# Nanobody mutations at an antitoxin interface

The target is an antitoxin Xre/MbcA/ParS-like toxin-binding domain-containing protein from Alcaligenaceae.

Target sequence, possibly one domain of the protein: MLERSREVTMEEEGWLSVAELTELIGLNSAHPHTELGEWIREWRVFLINHNGINYFPAYGLNHESGWRPREALKSILEIIADTKDGWGLAYWFRSNSSFLGGRRLQDVLAADPELVIAAARDEMEGVPHG

Starting nanobody, numbered sequentially like the target: QVQLVESGGGLVQAGGSLRLSCTASGRDFSKDPLAWFRQAPGKEREFLATVVEPLGVTYYMDSVKGRFTISRDKGKNTVYLQMDSLKPEDTAVYYCTAINNRQGGKEYWGQGTQVTVSS

This is the structural model for those sequences.
Amino acid sequence: MLERSREVTMEEEGWLSVAELTELIGLNSAHPHTELGEWIREWRVFLINHNGINYFPAYGLNHESGWRPREALKSILEIIADTKDGWGLAYWFRSNSSFLGGRRLQDVLAADPELVIAAARDEMEGVPHG
Amino acid sequence: QVQLVESGGGLVQAGGSLRLSCTASGRDFSKDPLAWFRQAPGKEREFLATVVEPLGVTYYMDSVKGRFTISRDKGKNTVYLQMDSLKPEDTAVYYCTAINNRQGGKEYWGQGTQVTVSS
Repeated sequence: MLERSREVTMEEEGWLSVAELTELIGLNSAHPHTELGEWIREWRVFLINHNGINYFPAYGLNHESGWRPREALKSILEIIADTKDGWGLAYWFRSNSSFLGGRRLQDVLAADPELVIAAARDEMEGVPHG
Repeated sequence: QVQLVESGGGLVQAGGSLRLSCTASGRDFSKDPLAWFRQAPGKEREFLATVVEPLGVTYYMDSVKGRFTISRDKGKNTVYLQMDSLKPEDTAVYYCTAINNRQGGKEYWGQGTQVTVSS
């Protein structure tokens, strides 16, 4: 079940290996590996490890700005990262949301990032805080 | 006061191993991303590896992947860098760092520990 869900996630969506992403960043940066490390440390991007390779979600990156993380992604991670690891985030973004009129979170992120941020807040409102 | 203190550096022969430790005080870093950097004489400071506990992932530069392992012990507020198959080009001062993303990305740095790899 888990292995199949991971396979479907990888087949369905554009995921960039660390090698692919650093090559793309490197078109406009002298230090793409260092920048990527900084983005990860700063919660600007998330990743999954699949069969020993790190992959990054293309939907979280803005190819028009040199493949830099979308600003909304940091806001989302600040809200939800304590409850989900990288695969948990990947599944969450892939899911259809009635909050978004049945659209997938990953499909809305570029066009209406504030709606996805609101969905993350809504997800956390359902978690007991004592 | 918040402090990071590295230890475990020293002189080692090529092909050998060292384990660096970095112990934090003044703040619980259990949920902060932690990282190792190094700086060789006359070179820019180089990012090596990070462990990002909120995301459950590690990330390594290609130059050290497979030879170095970053890990943490949350109970001791400590991050480690296990360095295997050391080469003379690994000679540098090694720094640990933490970043507090909940306070605007404030960075904390240790004073560094010297690693010298002889041929």

All structures and outcomes here are computed rather than measured, and each effect comes from comparing predicted interfaces.

## The CDR2 loop

What does L55W do to the starting design? Binder L55 rests on target F46 and shares a backbone hydrogen bond with target G86.

Predicted affinity rises sharply, and this mutant becomes the baseline. The tryptophan reaches target W43, V45, F46, L47, L77, D85 and L89. Its broad ring probably fills a largely hydrophobic pocket that leucine only begins to occupy.

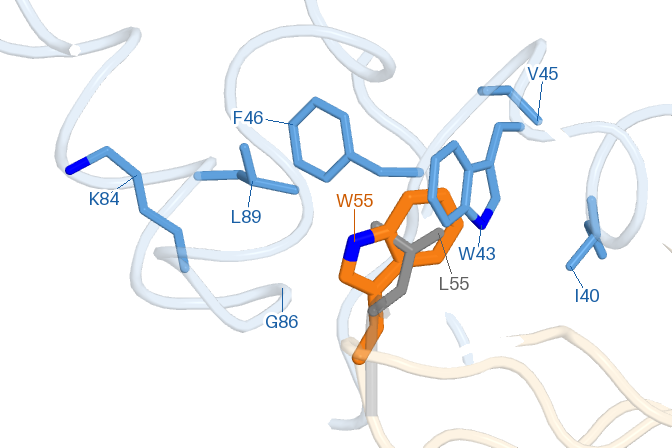
L55W among target W43, V45, F46 and L89, with the old side chain gray, the new one orange and target residues blue. In every panel, a dashed line is a polar contact in that particular model; the description keeps to bonds found in a majority of the models.

How do P54K and W55I fare together? Binder P54 lies against target A81 and D82, next to W55 in its pocket.

Predicted affinity falls steeply, and both mutations are dropped. The mutant cannot be placed on the target with confidence, so its contacts are unknown. Losing the large ring is a plausible cause, but the lysine's share cannot be separated.

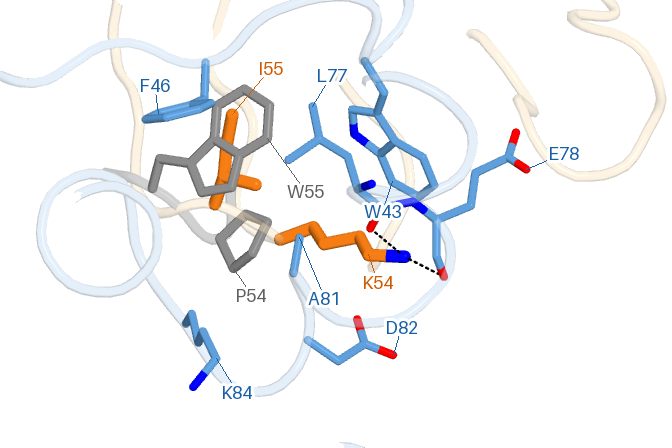
P54K and W55I near target W43, F46, A81 and D82.

What happens with Y59I? Binder Y59 covers target V18, L36, G37 and I40 and hydrogen-bonds to the backbone of target H33.

The result is a large fall in predicted affinity, so tyrosine stays. Isoleucine keeps target I40 and picks up L47 and N54, but loses the other contacts. A short, branched side chain seems unable to span this helical surface, and it has no hydroxyl for the hydrogen bond.

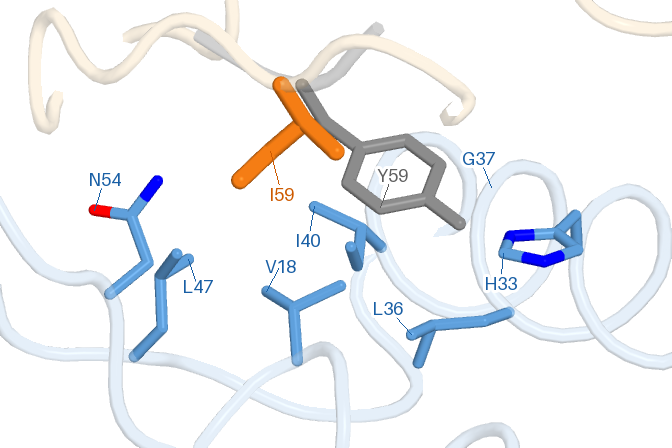
Y59I with target V18, H33, L36, G37, I40 and L47.

## CDR1, CDR3 and their neighbors

What is the effect of P33D? In CDR1, binder P33 sits against target R41 and W43.

Predicted affinity falls, and the baseline keeps proline. The aspartate hydrogen-bonds to target W43 but gives up the packing and forms no salt bridge with R41. Proline's compact, nonpolar ring may suit this spot better than a charge that prefers water.

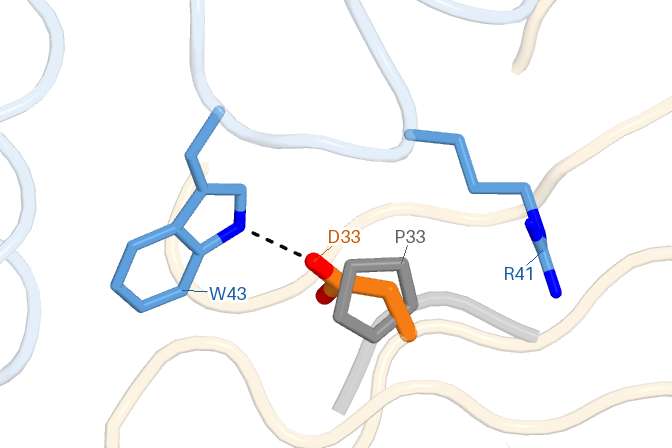
P33D beside target R41 and W43.

How does N101L compare? In CDR3, binder N101 touches target E42 and W43 and hydrogen-bonds to the backbone of target R41.

This mutant is set aside because its predicted affinity falls. Leucine touches the same two side chains but cannot make the hydrogen bond, and binder P54, W55 and R102 each lose a contact. The asparagine's amide probably helps hold the loop in position.

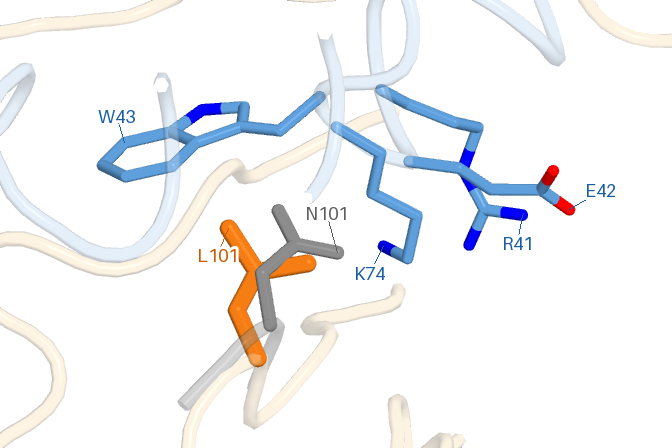
N101L with target R41, E42 and W43.

What comes of pairing V57F with R102K? Binder V57 in CDR2 contacts target L47, while binder R102 in CDR3 leans on target W43 and forms a salt bridge with D82.

Predicted affinity falls for the pair, and neither mutation is kept. Phenylalanine still touches only target L47. Lysine preserves both of arginine's interactions and adds a hydrogen bond to the backbone of target E78. Nearby, binder W55 trades its contact with target V45 for a hydrogen bond to the K84 backbone. These shifts do not clearly explain the loss or assign it to either mutation.

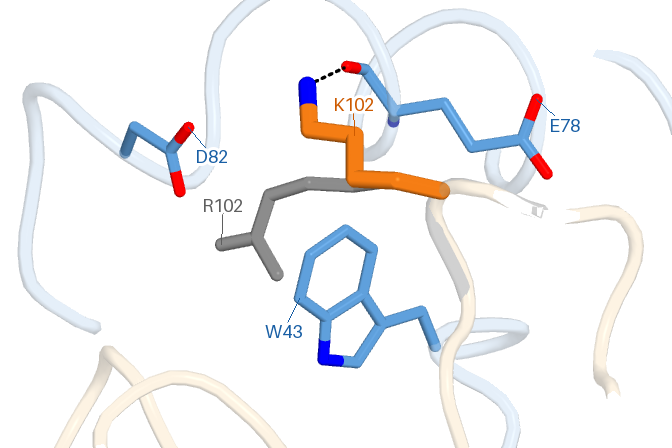
R102K near target W43, E78 and D82.

What does I99R change? Binder I99, in CDR3, lies across target R41 and E42.

Predicted affinity rises, and I99R joins L55W in the baseline. Arginine packs against target E42 alone, and binder E107 no longer sits close to that like-charged residue. No salt bridge to E42 appears, but a positive side chain may ease the repulsion between the two acidic groups.

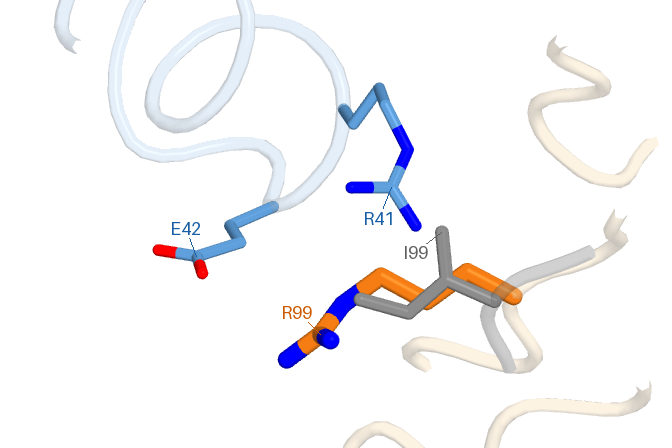
I99R next to target R41 and E42.

What if R102G removes a side chain altogether? Binder R102 still has its contact with target W43 and its salt bridge to D82.

Predicted affinity holds about level, and the baseline is unchanged. Glycine only grazes target W43, while binder K31 takes up a salt bridge with D82. That replacement may offset the loss, which suggests that the arginine is dispensable here.

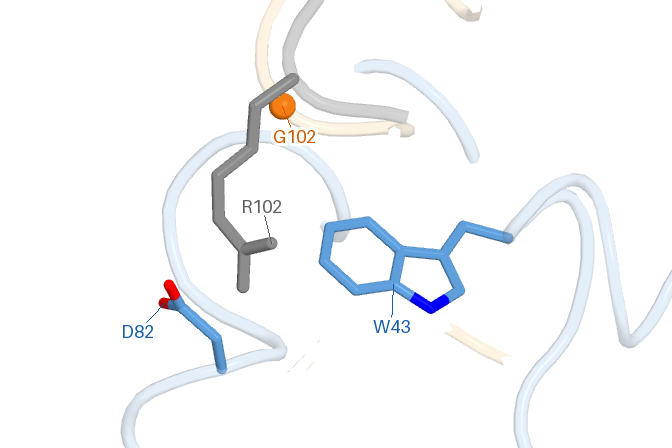
R102G beside target W43 and D82.

## The pocket around target F46

What does W55L do now that the binder carries R99? Binder W55 contacts target W43, V45, F46, L47, L77 and L89, and its backbone hydrogen-bonds to that of G86.

Predicted affinity falls, so tryptophan remains. Leucine retains only target F46 and the G86 bond. Binder V52 gains a contact with target I40, apparently too little to make up for the emptier pocket.

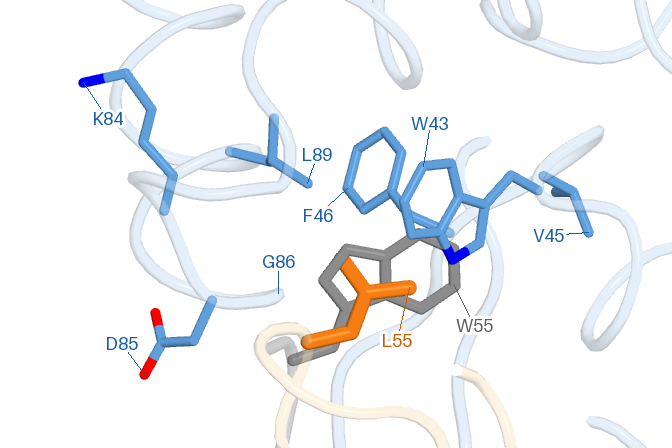
W55L among target W43, V45, F46, G86 and L89.

And how does W55Y fare? It replaces the same binder tryptophan, with its wide hydrophobic contact and its backbone bond to target G86.

Predicted affinity falls a long way, and the mutant is discarded. Tyrosine touches target F46, L47, D85 and L89, but loses W43, V45, L77 and the G86 bond. Being aromatic is evidently not enough. Leucine keeps that bond and costs less, so tyrosine's shape or hydroxyl may push the loop out of position.

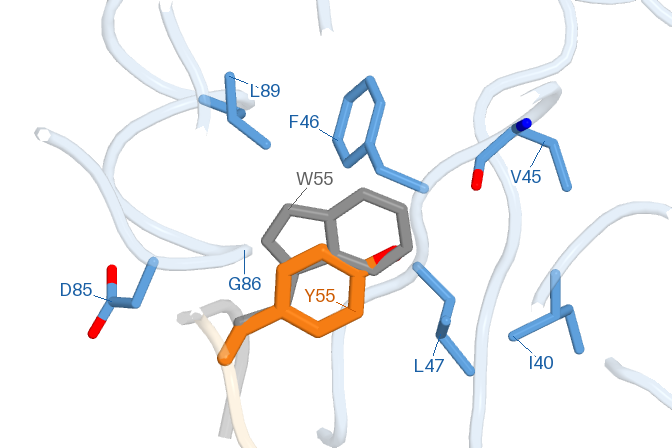
W55Y with target V45, F46, L47, D85, G86 and L89.

## The surface around target R41, W43 and D82

What follows from R99Y? Binder R99 packs against target E42.

The baseline keeps arginine, as predicted affinity falls with tyrosine. The ring touches target R41 and E42, but binder F47 and T50 both lose contact with R41. Like the original isoleucine, tyrosine offers no positive charge beside target E42, and its bulk may also disturb the packing around R41.

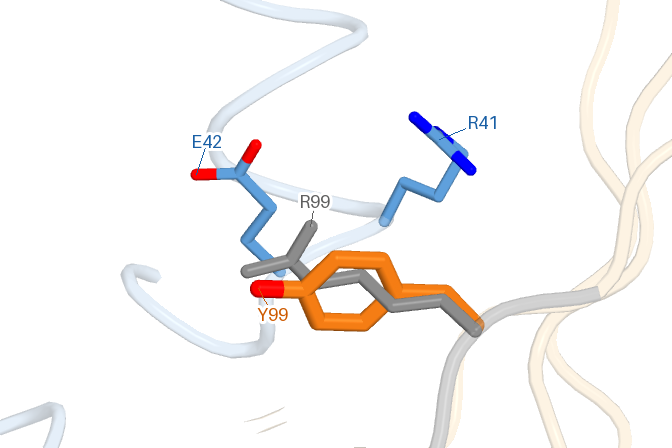
R99Y beside target R41 and E42.

What about P33S? Binder P33 remains nestled against target R41 and W43.

Predicted affinity falls, and serine is not adopted. It makes only faint contact with either residue. Binder CDR2 gains contacts with target I40 and W43, but binder W55 loses its bond to target G86. Taken with P33D, this suggests that proline contributes packing, and perhaps loop rigidity, that small polar residues lack.

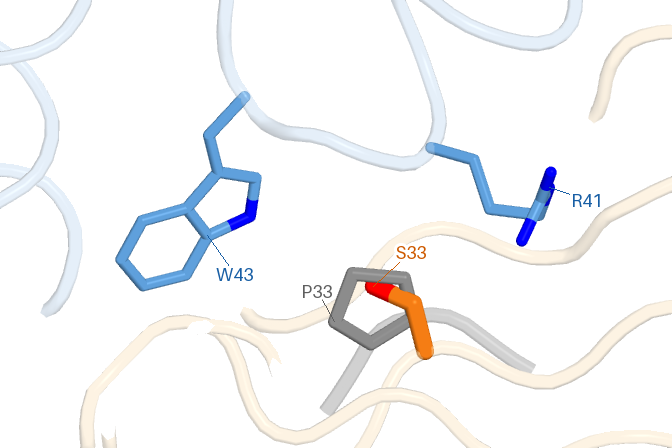
P33S near target R41 and W43.

How does the interface respond to K31H? Binder K31, in CDR1, only brushes target W43 and D82.

Predicted affinity is essentially unchanged, and lysine stays. Histidine settles against target D82 with no other contacts changing. This position probably lies too near the rim for the exchange to matter much.

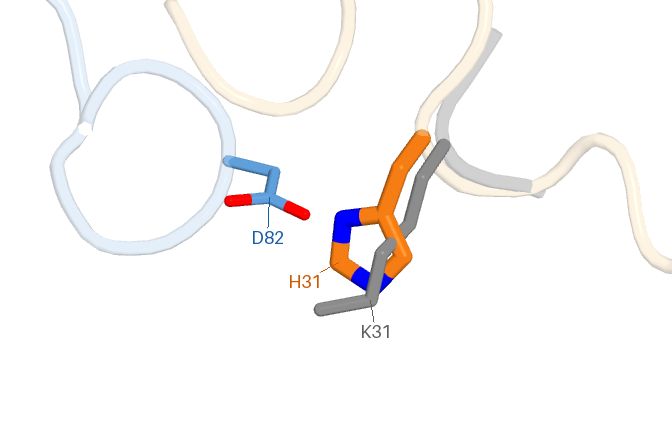
K31H next to target D82.

What does T50W bring? Binder T50, in CDR2, packs against target R41.

Predicted affinity falls heavily, so threonine is retained. Tryptophan touches target G37, I40 and R41, but binder F47 loses G37 and R41, and binder P33 loses target W43. The ring seems to crowd out its neighbors in a space that is already well filled.

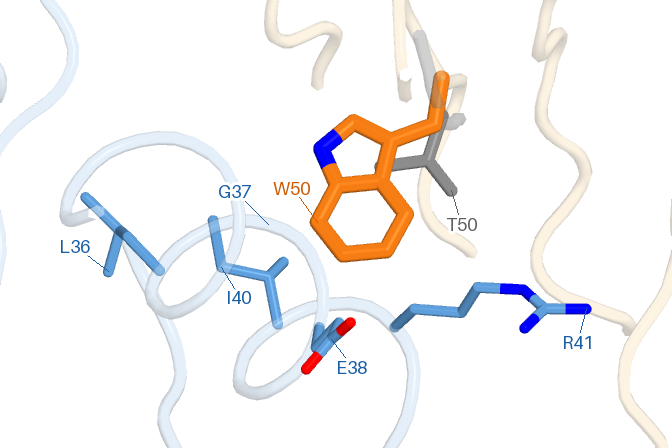
T50W against target G37, I40 and R41.

## The target loop at A81 and D82

What do E53S and P54T do in combination? In CDR2, binder E53 has only a glancing contact with target W43, and binder P54 rests on target A81 and D82.

Predicted affinity rises, and both mutations enter the baseline. Serine makes no lasting target contact, and threonine lies against target D82. Binder R102 gains a hydrogen bond to the backbone of target I79, while binder W55 loses target L77. Removing a negative charge near the acidic D82 could help, as could freeing the backbone from proline, but neither mutation is tested alone.

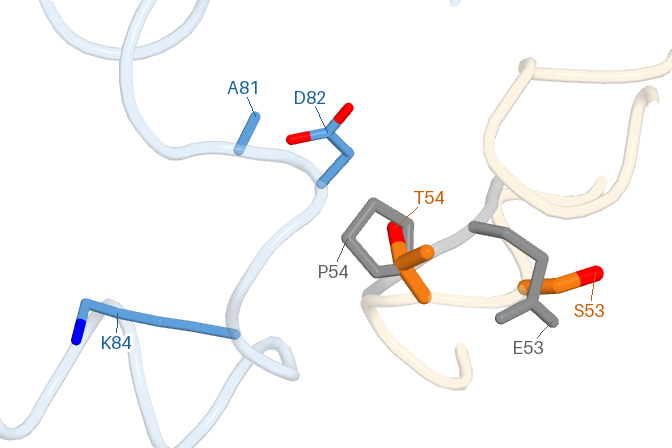
E53S and P54T near target A81, D82 and K84.

How do A35Q and R102M fare as a pair? Binder A35, in CDR1, scarcely reaches target R41. Binder R102 now packs on target W43 and D82, forms a salt bridge with D82, and hydrogen-bonds to the backbones of E78 and I79.

Predicted affinity falls, and the baseline stands. Methionine touches target W43 and A81 but makes none of the polar bonds, although binder K31 again pairs with D82. Glutamine reaches target R41, while binder F47 and T50 lose it. Since glycine was tolerated at binder position 102 in an earlier baseline, crowding by glutamine is a reasonable suspect, though either mutation could be responsible.

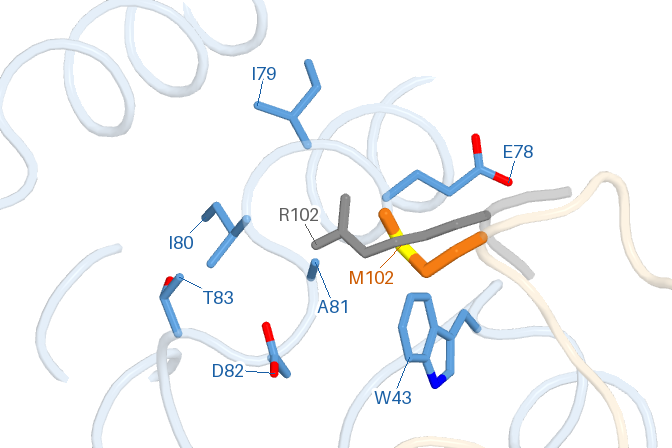
R102M with target W43, E78, I79, A81 and D82.

## What this target wants from a binder

The best design carries E53S, P54T, L55W and I99R. Its modelled interface is confident, and its predicted affinity is far above that of the starting nanobody.

Final sequence: QVQLVESGGGLVQAGGSLRLSCTASGRDFSKDPLAWFRQAPGKEREFLATVVSTWGVTYYMDSVKGRFTISRDKGKNTVYLQMDSLKPEDTAVYYCTARNNRQGGKEYWGQGTQVTVSS

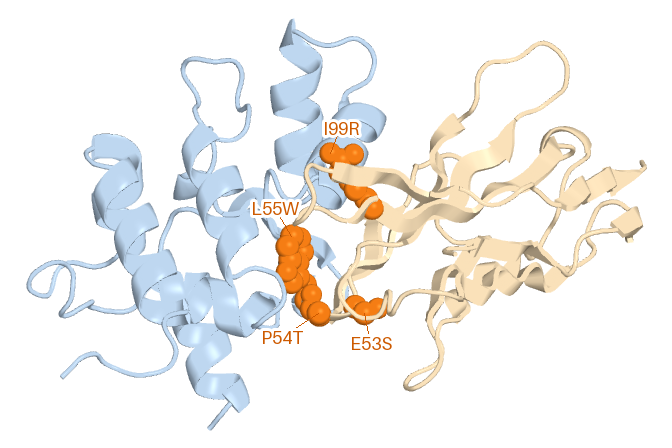
The whole final complex, with the target pale blue, the binder pale orange and the side chains that differ from the start as orange spheres.

Above all, the predictions favor two aromatic anchors in CDR2. Binder position 55 does best with tryptophan, filling the pocket of target W43, V45, F46, L47 and L89 while its backbone bonds to G86. Binder position 59 favors tyrosine, which spans target V18, L36, G37 and I40 and bonds to the H33 backbone.

Around target R41, the predictions favor preserving a close fit: proline at binder position 33, a small residue such as threonine at 50, and asparagine's hydrogen bond at 101. Binder F37 and F47 also pack on R41 and binder E107 forms a salt bridge with it, though none of these is varied. Beside target E42, arginine is the best residue tried at binder position 99. Near target D82, serine and threonine are favored as a pair at binder positions 53 and 54, while positions 31 and 102 each tolerate the single mutation tried alone.

The predictions argue against shrinking either anchor, putting small polar residues at binder position 33, or replacing a hydrogen-bonding amide with leucine at 101. They also disfavor bulky additions around target R41, where new contacts tend to come at the expense of existing ones.